# Fitting a nanobody to a helix and a strand edge

A binder at this site has to satisfy two kinds of chemistry. One part is helical, with small alanines and greasy leucines bordered by charged side chains. The other is an extended strand, whose backbone offers hydrogen bonds to any loop that can line up beside it.

The target was a phage gp6-like head-tail connector protein from Betaproteobacteria, and the binder a 119-residue nanobody. Every structure and outcome here was predicted, with no input from binding measurements.

Target sequence: MPLISMDLALAHLRAESGDEDILIRLYADAAVQAVCDYTERQFYPDQAQLDAAMLAGTAGDAPKVATASVLAAALLMLGHLYANREDTVVGVSVAELPMGAKSLLSSYRVGMGA

Starting nanobody: QVQLQESGGGLVQAGGSLRLSCAASGSTSSISTYGWYRQAPGKLRELVAAIYSDGTTGYADSVKGRFTISRDNAKNTVYLQMNSLKAEDTAVYYCNAISTLRGRFFLYWGQGTQVTVSS

Predicted structure:
Amino acid sequence: MPLISMDLALAHLRAESGDEDILIRLYADAAVQAVCDYTERQFYPDQAQLDAAMLAGTAGDAPKVATASVLAAALLMLGHLYANREDTVVGVSVAELPMGAKSLLSSYRVGMGA
Amino acid sequence: QVQLQESGGGLVQAGGSLRLSCAASGSTSSISTYGWYRQAPGKLRELVAAIYSDGTTGYADSVKGRFTISRDNAKNTVYLQMNSLKAEDTAVYYCNAISTLRGRFFLYWGQGTQVTVSS
């Protein structure tokens, strides 16, 4: 199960299930990856999924069950990506974790960027 | 940096098939997800198929059962197999990749390939 369920993503965004579901899932996936990359660890929604990943050898770096702060940080980033989903850029665009998300993750990082 | 190059577009009759390719080059090891978007004239770009970081796929309802996204990791290439094409599938198709590094998101876009479905 993903860290951000589709139901939770829709509720956070105040969106209805429909034509944007695959995009919302894509951004939720990206938001979780950014949180994991920023904290240098892999997060799981509960102990059962962490245990299953450990057994399968796919748990990743420094695996942990996500706290409410980790989940909230990922949801903030999902909201940021979704709010800007219509920005069209040829080549590459770059987005940062919002400062609120970085604050929620501060216990996992020695130094915080701006 | 990652560069994405689409190919395989063209003119096809309704009911026909095309396979689009998206070759990724550069720092591709950090890419976690791929997507195919399309944009018809006068419309917003829409995501039609995605490969998520866990390897599962998703499709827009308008293409489900007709389109298949896949990847060949050895070639750093993503494909969109498009079957049972309809006139409403006419659009420029764009490959997209997302990578993350140190709390930054990099959303990469190709230049697009035109698909035209004639009736």
């Amino acid at each position: 199960m993903p860290l951000i369920s589709m139901d939770l993503a829709l509720a956070h965004l105040r969106a209805e299930s429909g034509d944007e579901d695959i995009l919302i899932r894509l951004y939720a996936d990206a938001a979780v990856q950014a949180v994991c990359d920023y904290t240098e660890r892999q997060f799981y929604p509960d102990q059962a999924q962490l245990d299953a990943a450990m057994l399968a050898g796919t748990a990743g770096d420094a695996p942990k069950v996500a706290t409410a702060s980790v989940l909230a940080a990922a949801l903030l980033m999902l909201g940021h990506l979704y709010a800007n989903r219509e920005d069209t850029v040829v080549g590459v665009s770059v987005a940062e974790l919002p400062m609120g998300a970085k604050s929620l993750l501060s216990s996992y990082r020695v130094g915080m960027g701006a | 940096q990652v560069q994405l190059q689409e190919s395989g577009g063209g003119l096809v009759q309704a009911g026909g098939s095309l396979r689009l390719s998206c070759a990724a080059s550069g720092s591709t090891s950090s890419i976690s997800t791929y997507g195919w978007y399309r944009q018809a004239p006068g419309k917003l770009r829409e995501l039609v198929a995605a490969i998520y970081s866990d390897g599962t796929t998703g499709y827009a309802d308008s293409v489900k059962g007709r389109f298949t996204i896949s990847r060949d990791n050895a070639k750093n290439t993503v494909y969109l197999q498009m079957n049972s094409l309809k006139a409403e599938d006419t659009a420029v198709y764009y490959c997209n990749a997302i990578s993350t590094l140190r709390g930054r998101f990099f959303l990469y876009w190709g230049q697009g390939t035109q698909v035209t479905v004639s009736s």

Numbering runs sequentially along each chain and follows no antibody scheme. All mutations were in the nanobody, and each trial was built on and compared with the baseline, the best design up to that point.

## The helical face

Trial 1 put leucine in place of both Tyr52 and Ser53, and valine in place of Leu101. Tyr52 had hydrogen-bonded to the backbone of the target's Ile22 and lain against Arg25 and Leu26. Ser53 had bonded to target Asp29 and Gln33, while Leu101 only grazed Asp37.

The variant scored far below the baseline, and no reliable complex emerged. Stripping hydroxyls from CDR2 may have left polar partners unsatisfied, though no one mutation could be blamed.

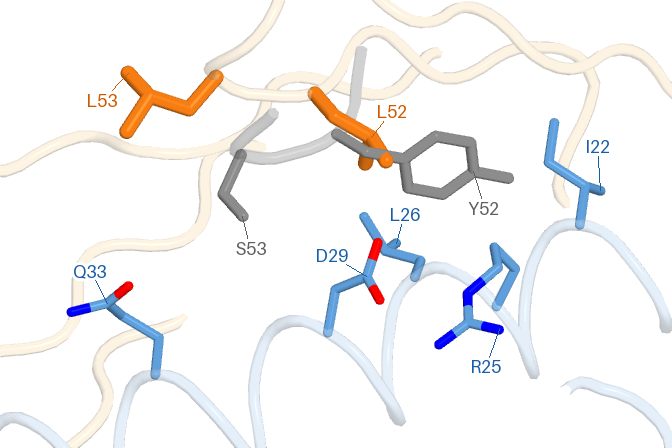
Leucine in place of Tyr52 and Ser53 near target Ile22, Arg25, Leu26, Asp29 and Gln33, with old side chains gray, new ones orange and target residues blue. Here and below, any dashes link polar atoms that lie close in one sampled model; the text counts only contacts that most of the models share.

Trial 2 used threonine in place of Ser32, glutamine in place of Gly58 and arginine in place of Ile98. Ser32 and Gly58 had brushed the target's Gln33 and Ile22 respectively, and Ile98 had rested on Leu26, Tyr27 and Ala30.

The result was a large predicted loss, with the binding geometry uncertain. Forcing arginine's charge onto a nonpolar patch was one plausible cause.

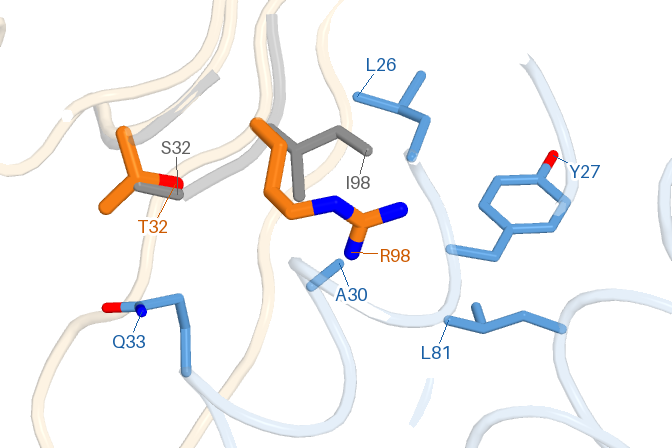
Arginine in place of Ile98 and threonine in place of Ser32, overlaid on the earlier pose near target Leu26, Tyr27, Ala30 and Gln33.

## CDR3 and the strand edge

Trial 3 placed leucine in place of Phe105 and serine in place of Leu107. Phe105 had sat among the target's Ala30, Ala31, Ala34, Met77, Leu81 and Ala95. The backbones of binder positions 105 and 107 had paired with target Ala95 and Ser93 respectively.

Together the mutations were predicted to boost binding, and they entered the baseline. Both backbone bonds survived, Leu105 touched target Ala30, Met77 and Leu81, and the binder's Thr100 reached Gln33. Leucine may have fitted the hollow more comfortably than a rigid ring, but its effect was not separated from serine's.

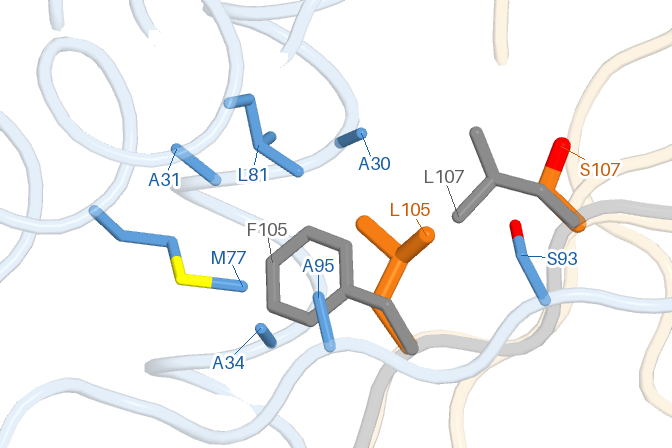
Leucine in place of Phe105 and serine in place of Leu107, with target Ala30, Met77, Leu81, Ser93 and Ala95.

Trial 4 combined asparagine in place of Tyr52 with leucine in place of both Arg104 and Phe106. Tyr52 had held the target's helix, Arg104 had formed a salt bridge with target Glu96, and both Arg104 and Phe106 had leaned on Val94.

This design was far inferior by the score and could not be placed with confidence. Weakening the hold on helix and strand at once may have been too much.

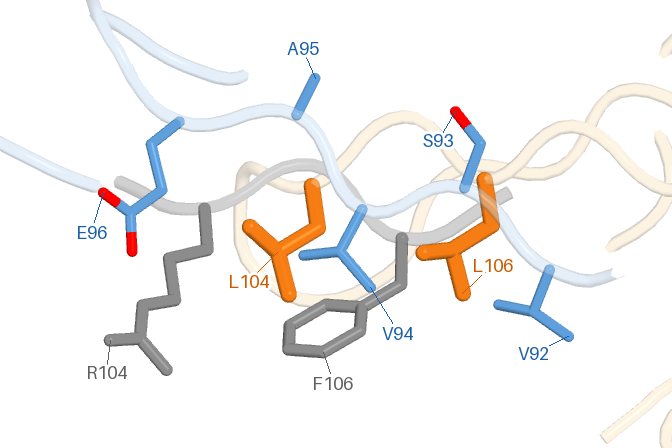
Leucine in place of Arg104 and Phe106, beside the target strand from Val92 to Glu96.

Trial 5 introduced tryptophan in place of Tyr52, valine in place of Ile98 and lysine in place of Gly103. The old residues had contacted, in turn, the target's Ile22, Arg25 and Leu26; its Leu26 and Ala30; and, through a backbone bond, its Asp37.

The set was predicted to diminish binding greatly, leaving no dependable pose. Tryptophan keeps an aromatic surface but lacks tyrosine's hydroxyl, a possible explanation that the other mutations left unsettled.

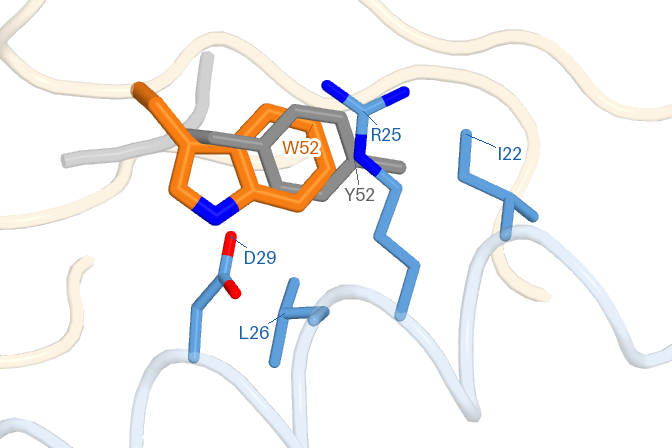
Tryptophan in place of Tyr52, near target Ile22, Arg25, Leu26 and Asp29.

Trial 6 tested tyrosine in place of Arg104, the residue that lay over the target's Val94 and paired with Glu96.

It scored about level with the baseline and was not kept. Tyrosine covered the same residues and hydrogen-bonded to Glu96, while the binder's Gly103 lost its bond to target Asp37. A positive charge here seemed dispensable.

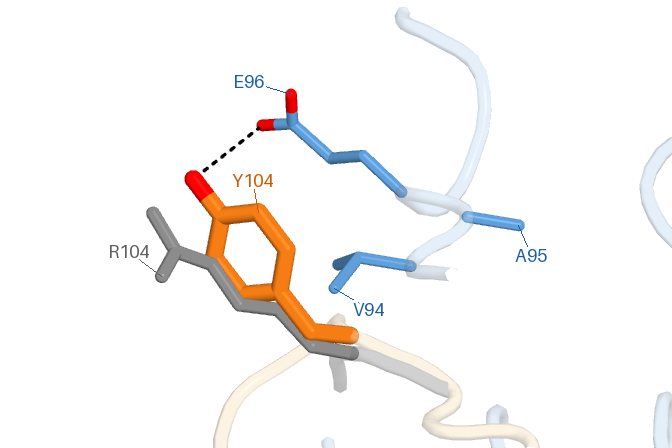
Tyrosine in place of Arg104, with target Val94, Ala95 and Glu96.

Trial 7 paired serine in place of Arg104 with asparagine in place of Thr56, which had hydrogen-bonded to the target's Arg25.

Predicted binding was essentially unchanged, so the baseline stayed. Ser104 only skimmed the target strand and Asn56 hardly reached Arg25, although the binder's Leu105 picked up Ala34. The old side chains apparently contributed less than their contacts suggested.

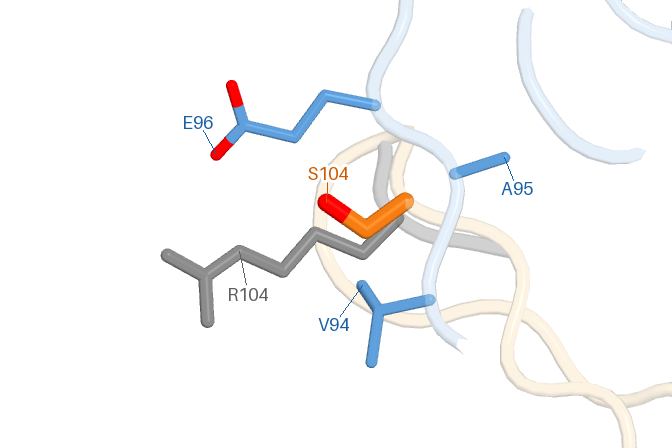
Serine in place of Arg104, with target Val94, Ala95 and Glu96.

## The polar rim of the helix

Trial 8 tried histidine in place of Thr33, a CDR1 residue resting on the target's Leu26.

The variant was on a par by the score and was set aside. His33 kept Leu26, reached target Ala30 and bonded to Asp29, but the binder's Ser53 lost its bond to Gln33. The exchange may simply have balanced out.

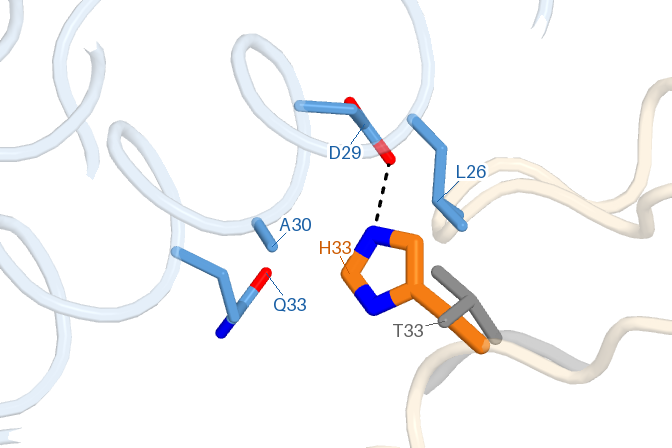
Histidine in place of Thr33, with target Leu26, Asp29, Ala30 and Gln33.

Trial 9 made a single mutation, isoleucine in place of Tyr52, which had bonded to the target's Ile22 backbone and covered Arg25 and Leu26.

This gave a predicted loss. Ile52 touched only target Asp29, and the binder's Thr56 let go of Arg25. A shorter, purely nonpolar side chain probably could not match tyrosine's reach or hydrogen bonding.

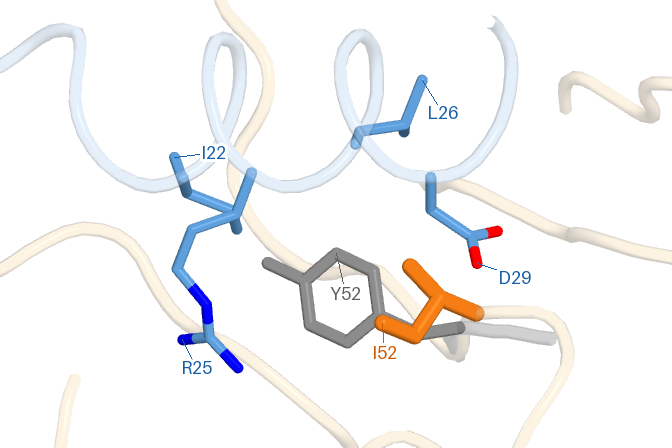
Isoleucine in place of Tyr52, with target Ile22, Arg25, Leu26 and Asp29.

Trial 10 brought in tyrosine in place of both Ser53 and Leu101, and phenylalanine in place of Gly103. Ser53 had bonded to the target's Asp29 and Gln33, Leu101 had grazed Asp37, and Gly103 had given Asp37 a backbone bond.

The design scored below the baseline. Phe103 added packing against target Asp37, Tyr38 and Arg109, while Tyr101 remained marginal. Position 53 lost its side-chain hydrogen bonds, and the binder's Arg102 lost its backbone bond to Asp37. Extra aromatic surface seemingly did not repay those polar contacts.

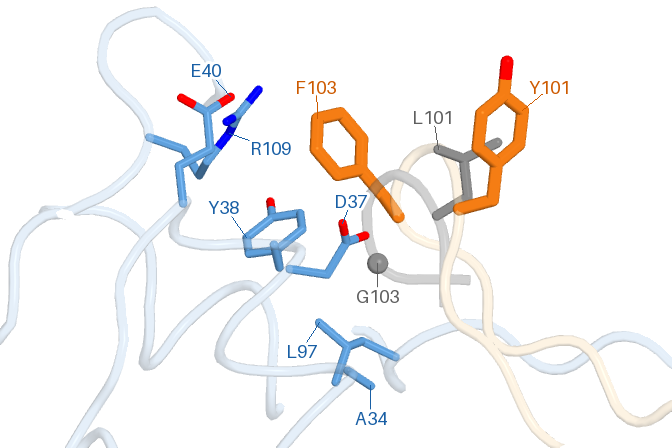
Phenylalanine in place of Gly103 and tyrosine in place of Leu101, near target Asp37, Tyr38 and Arg109.

Trial 11 set tyrosine in place of Asp54, which had made a salt bridge with the target's Arg25.

The mutation was predicted to diminish binding. Tyr54 lay against target Pro2, and the binder's Trp109 reached Thr88. However, the salt bridge vanished, along with the bonds from binder Ser53 to Gln33 and Thr56 to Arg25. Aspartate may have helped position the whole CDR2 loop.

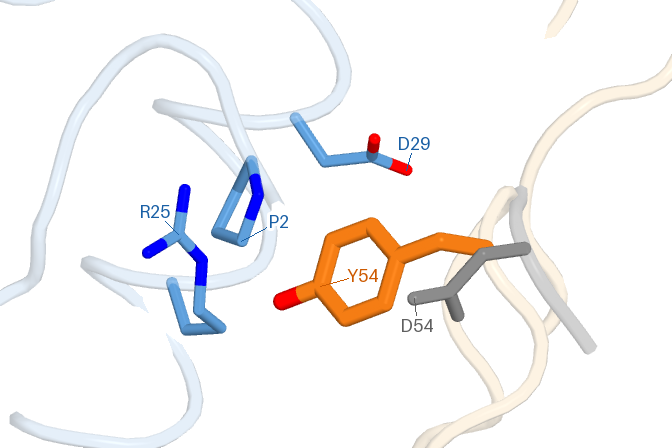
Tyrosine in place of Asp54, with target Pro2, Arg25 and Asp29.

Trial 12 examined isoleucine in place of Ser32, which had made only glancing contact with the target's Gln33.

The variant was superior by the score and became the baseline. Ile32 settled against Gln33, and the binder's Leu105 gained target Ala34, while binder Ile98 and Thr100 slipped off Leu26 and Ala34 respectively. The branched side chain probably filled space that serine had left open.

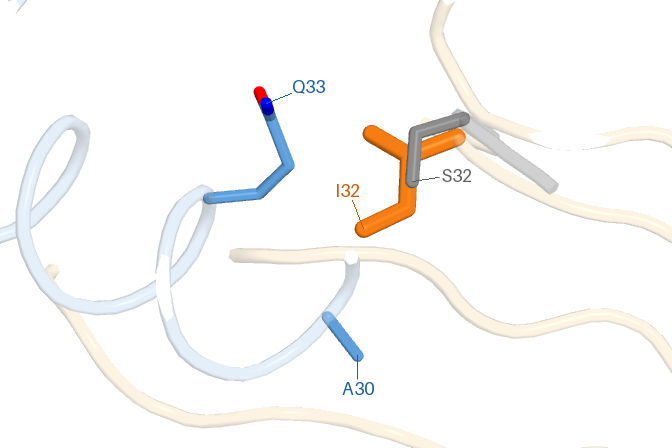
Isoleucine in place of Ser32, with target Ala30 and Gln33.

## The strand and its neighboring hollow

Trial 13 revisited tyrosine in place of Arg104, now with Ile32 present. The arginine had still contacted the target's Val94 and Glu96.

There was no appreciable predicted gain or loss, and arginine stayed. Tyrosine touched both residues without a hydrogen bond, and contacts elsewhere shifted in both directions. Position 104 again looked tolerant.

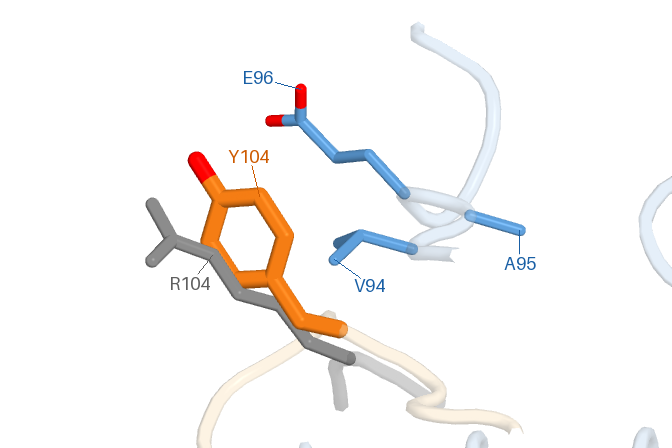
Tyrosine in place of Arg104, beside target Val94, Ala95 and Glu96.

Trial 14 used serine in place of Thr56 and leucine in place of both Phe106 and Ser107. These had supplied, respectively, a hydrogen bond to the target's Arg25, packing on Val94 and a backbone bond to Ser93.

The combination scored above the baseline and replaced it. All those interactions persisted, and the binder's Ile98 regained target Leu26. Such similar contacts did little to explain the gain or assign it to one mutation.

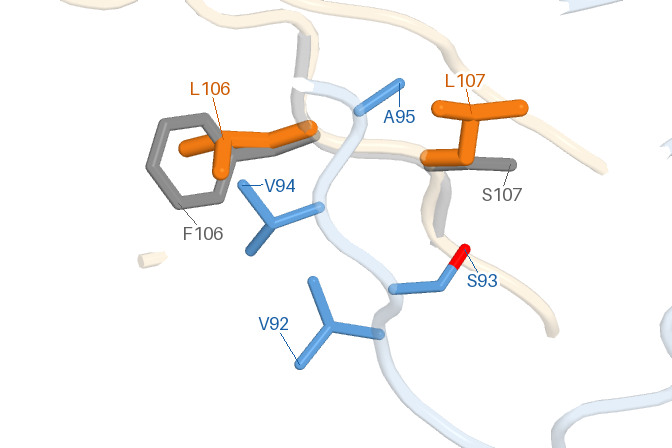
Leucine in place of Phe106 and Ser107, along target Val92 to Ala95.

Trial 15 put leucine in place of Ile32 and phenylalanine in place of Leu105. Ile32 had by then been touching the target's Ala30 and Gln33, while Leu105 sat among Ala30, Ala34, Met77 and Leu81.

A large predicted loss followed. Leu32 kept only Gln33, Phe105 added contacts with target Ala31 and Ala95, and the binder's Thr100 shifted from Gln33 to Ala34. The ring may have crowded the hollow, although the altered branching at position 32 could also have mattered.

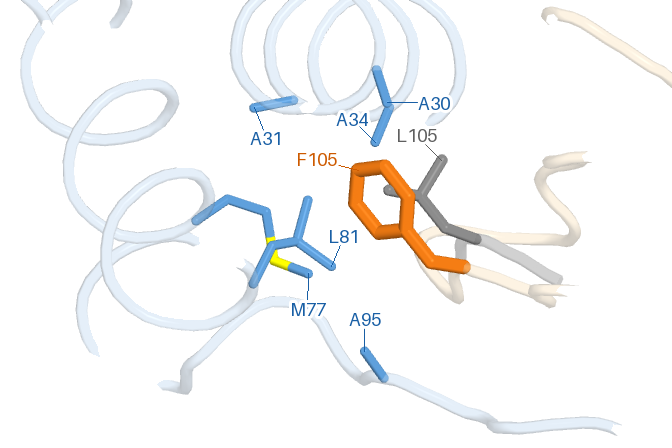
Phenylalanine in place of Leu105, among target Ala30, Ala31, Ala34, Met77, Leu81 and Ala95.

Trial 16 joined phenylalanine in place of Leu105, again in that hollow, with arginine in place of Tyr52, which had contacted the target's Ile22, Arg25 and Leu26.

The pair scored far below the baseline and yielded no trustworthy pose. A positive charge beside target Arg25 could have been repelled, and the ring at 105 remained a suspect too.

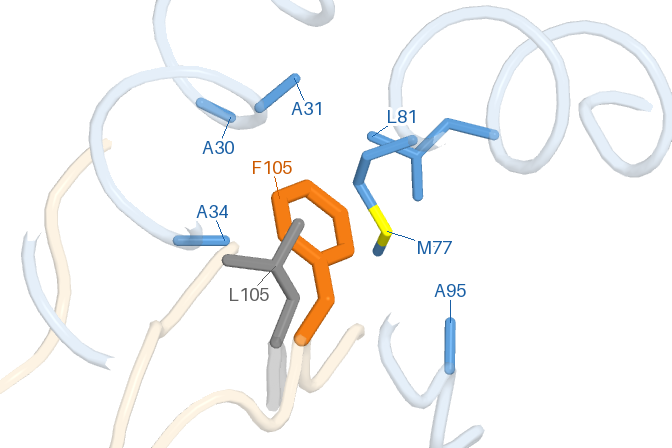
Phenylalanine in place of Leu105, near target Ala30, Ala34, Met77 and Leu81.

## What this target wants

The best design came from trial 14. It scored far above the starting nanobody and had a confidently predicted interface. It carried Ile32, Ser56, Leu105 and Leu106, with position 107 back at its original leucine.

Final nanobody: QVQLQESGGGLVQAGGSLRLSCAASGSTSSIITYGWYRQAPGKLRELVAAIYSDGSTGYADSVKGRFTISRDNAKNTVYLQMNSLKAEDTAVYYCNAISTLRGRLLLYWGQGTQVTVSS

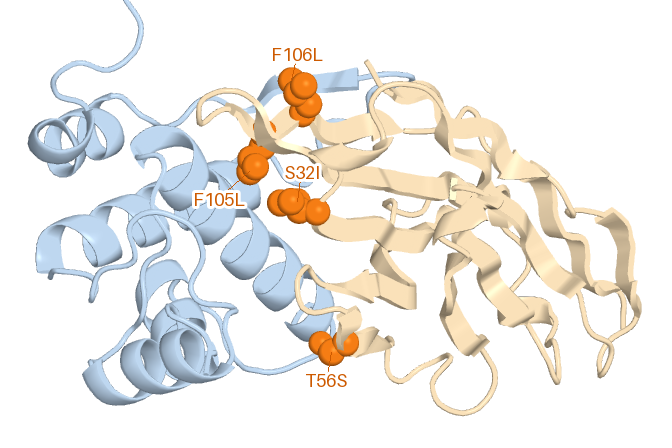
The final complex, with the target pale blue, the nanobody pale orange and side chains that differ from the start as orange spheres.

On the helix, the predictions favored nonpolar cover for the target's Leu26 and Ala30. The binder supplied it with Leu47, Ile98 and an isoleucine at 32 that also lay against target Gln33.

At the rim, they favored precise polar contacts: binder Tyr52 reaching the target's Ile22 backbone, and a small hydroxyl at 53 for Asp29. Every variant lacking Tyr52 scored lower, though only isoleucine was tested alone. Aspartate was preferred to tyrosine at binder position 54, even though its salt bridge was not evident in the final model.

Along the strand, the favored design paired the backbones of binder residues 105, 107 and 109 with target Ala95, Ser93 and Gly91. Leucine at 105 appeared to suit the hollow by target Met77 and Leu81 better than phenylalanine, although that swap was never isolated. Binder position 104 tolerated quite different side chains.

The predictions argued against trading the rim's hydrogen bonds for bulk and, more tentatively, against putting arginine on the nonpolar patch or beside the target's Arg25.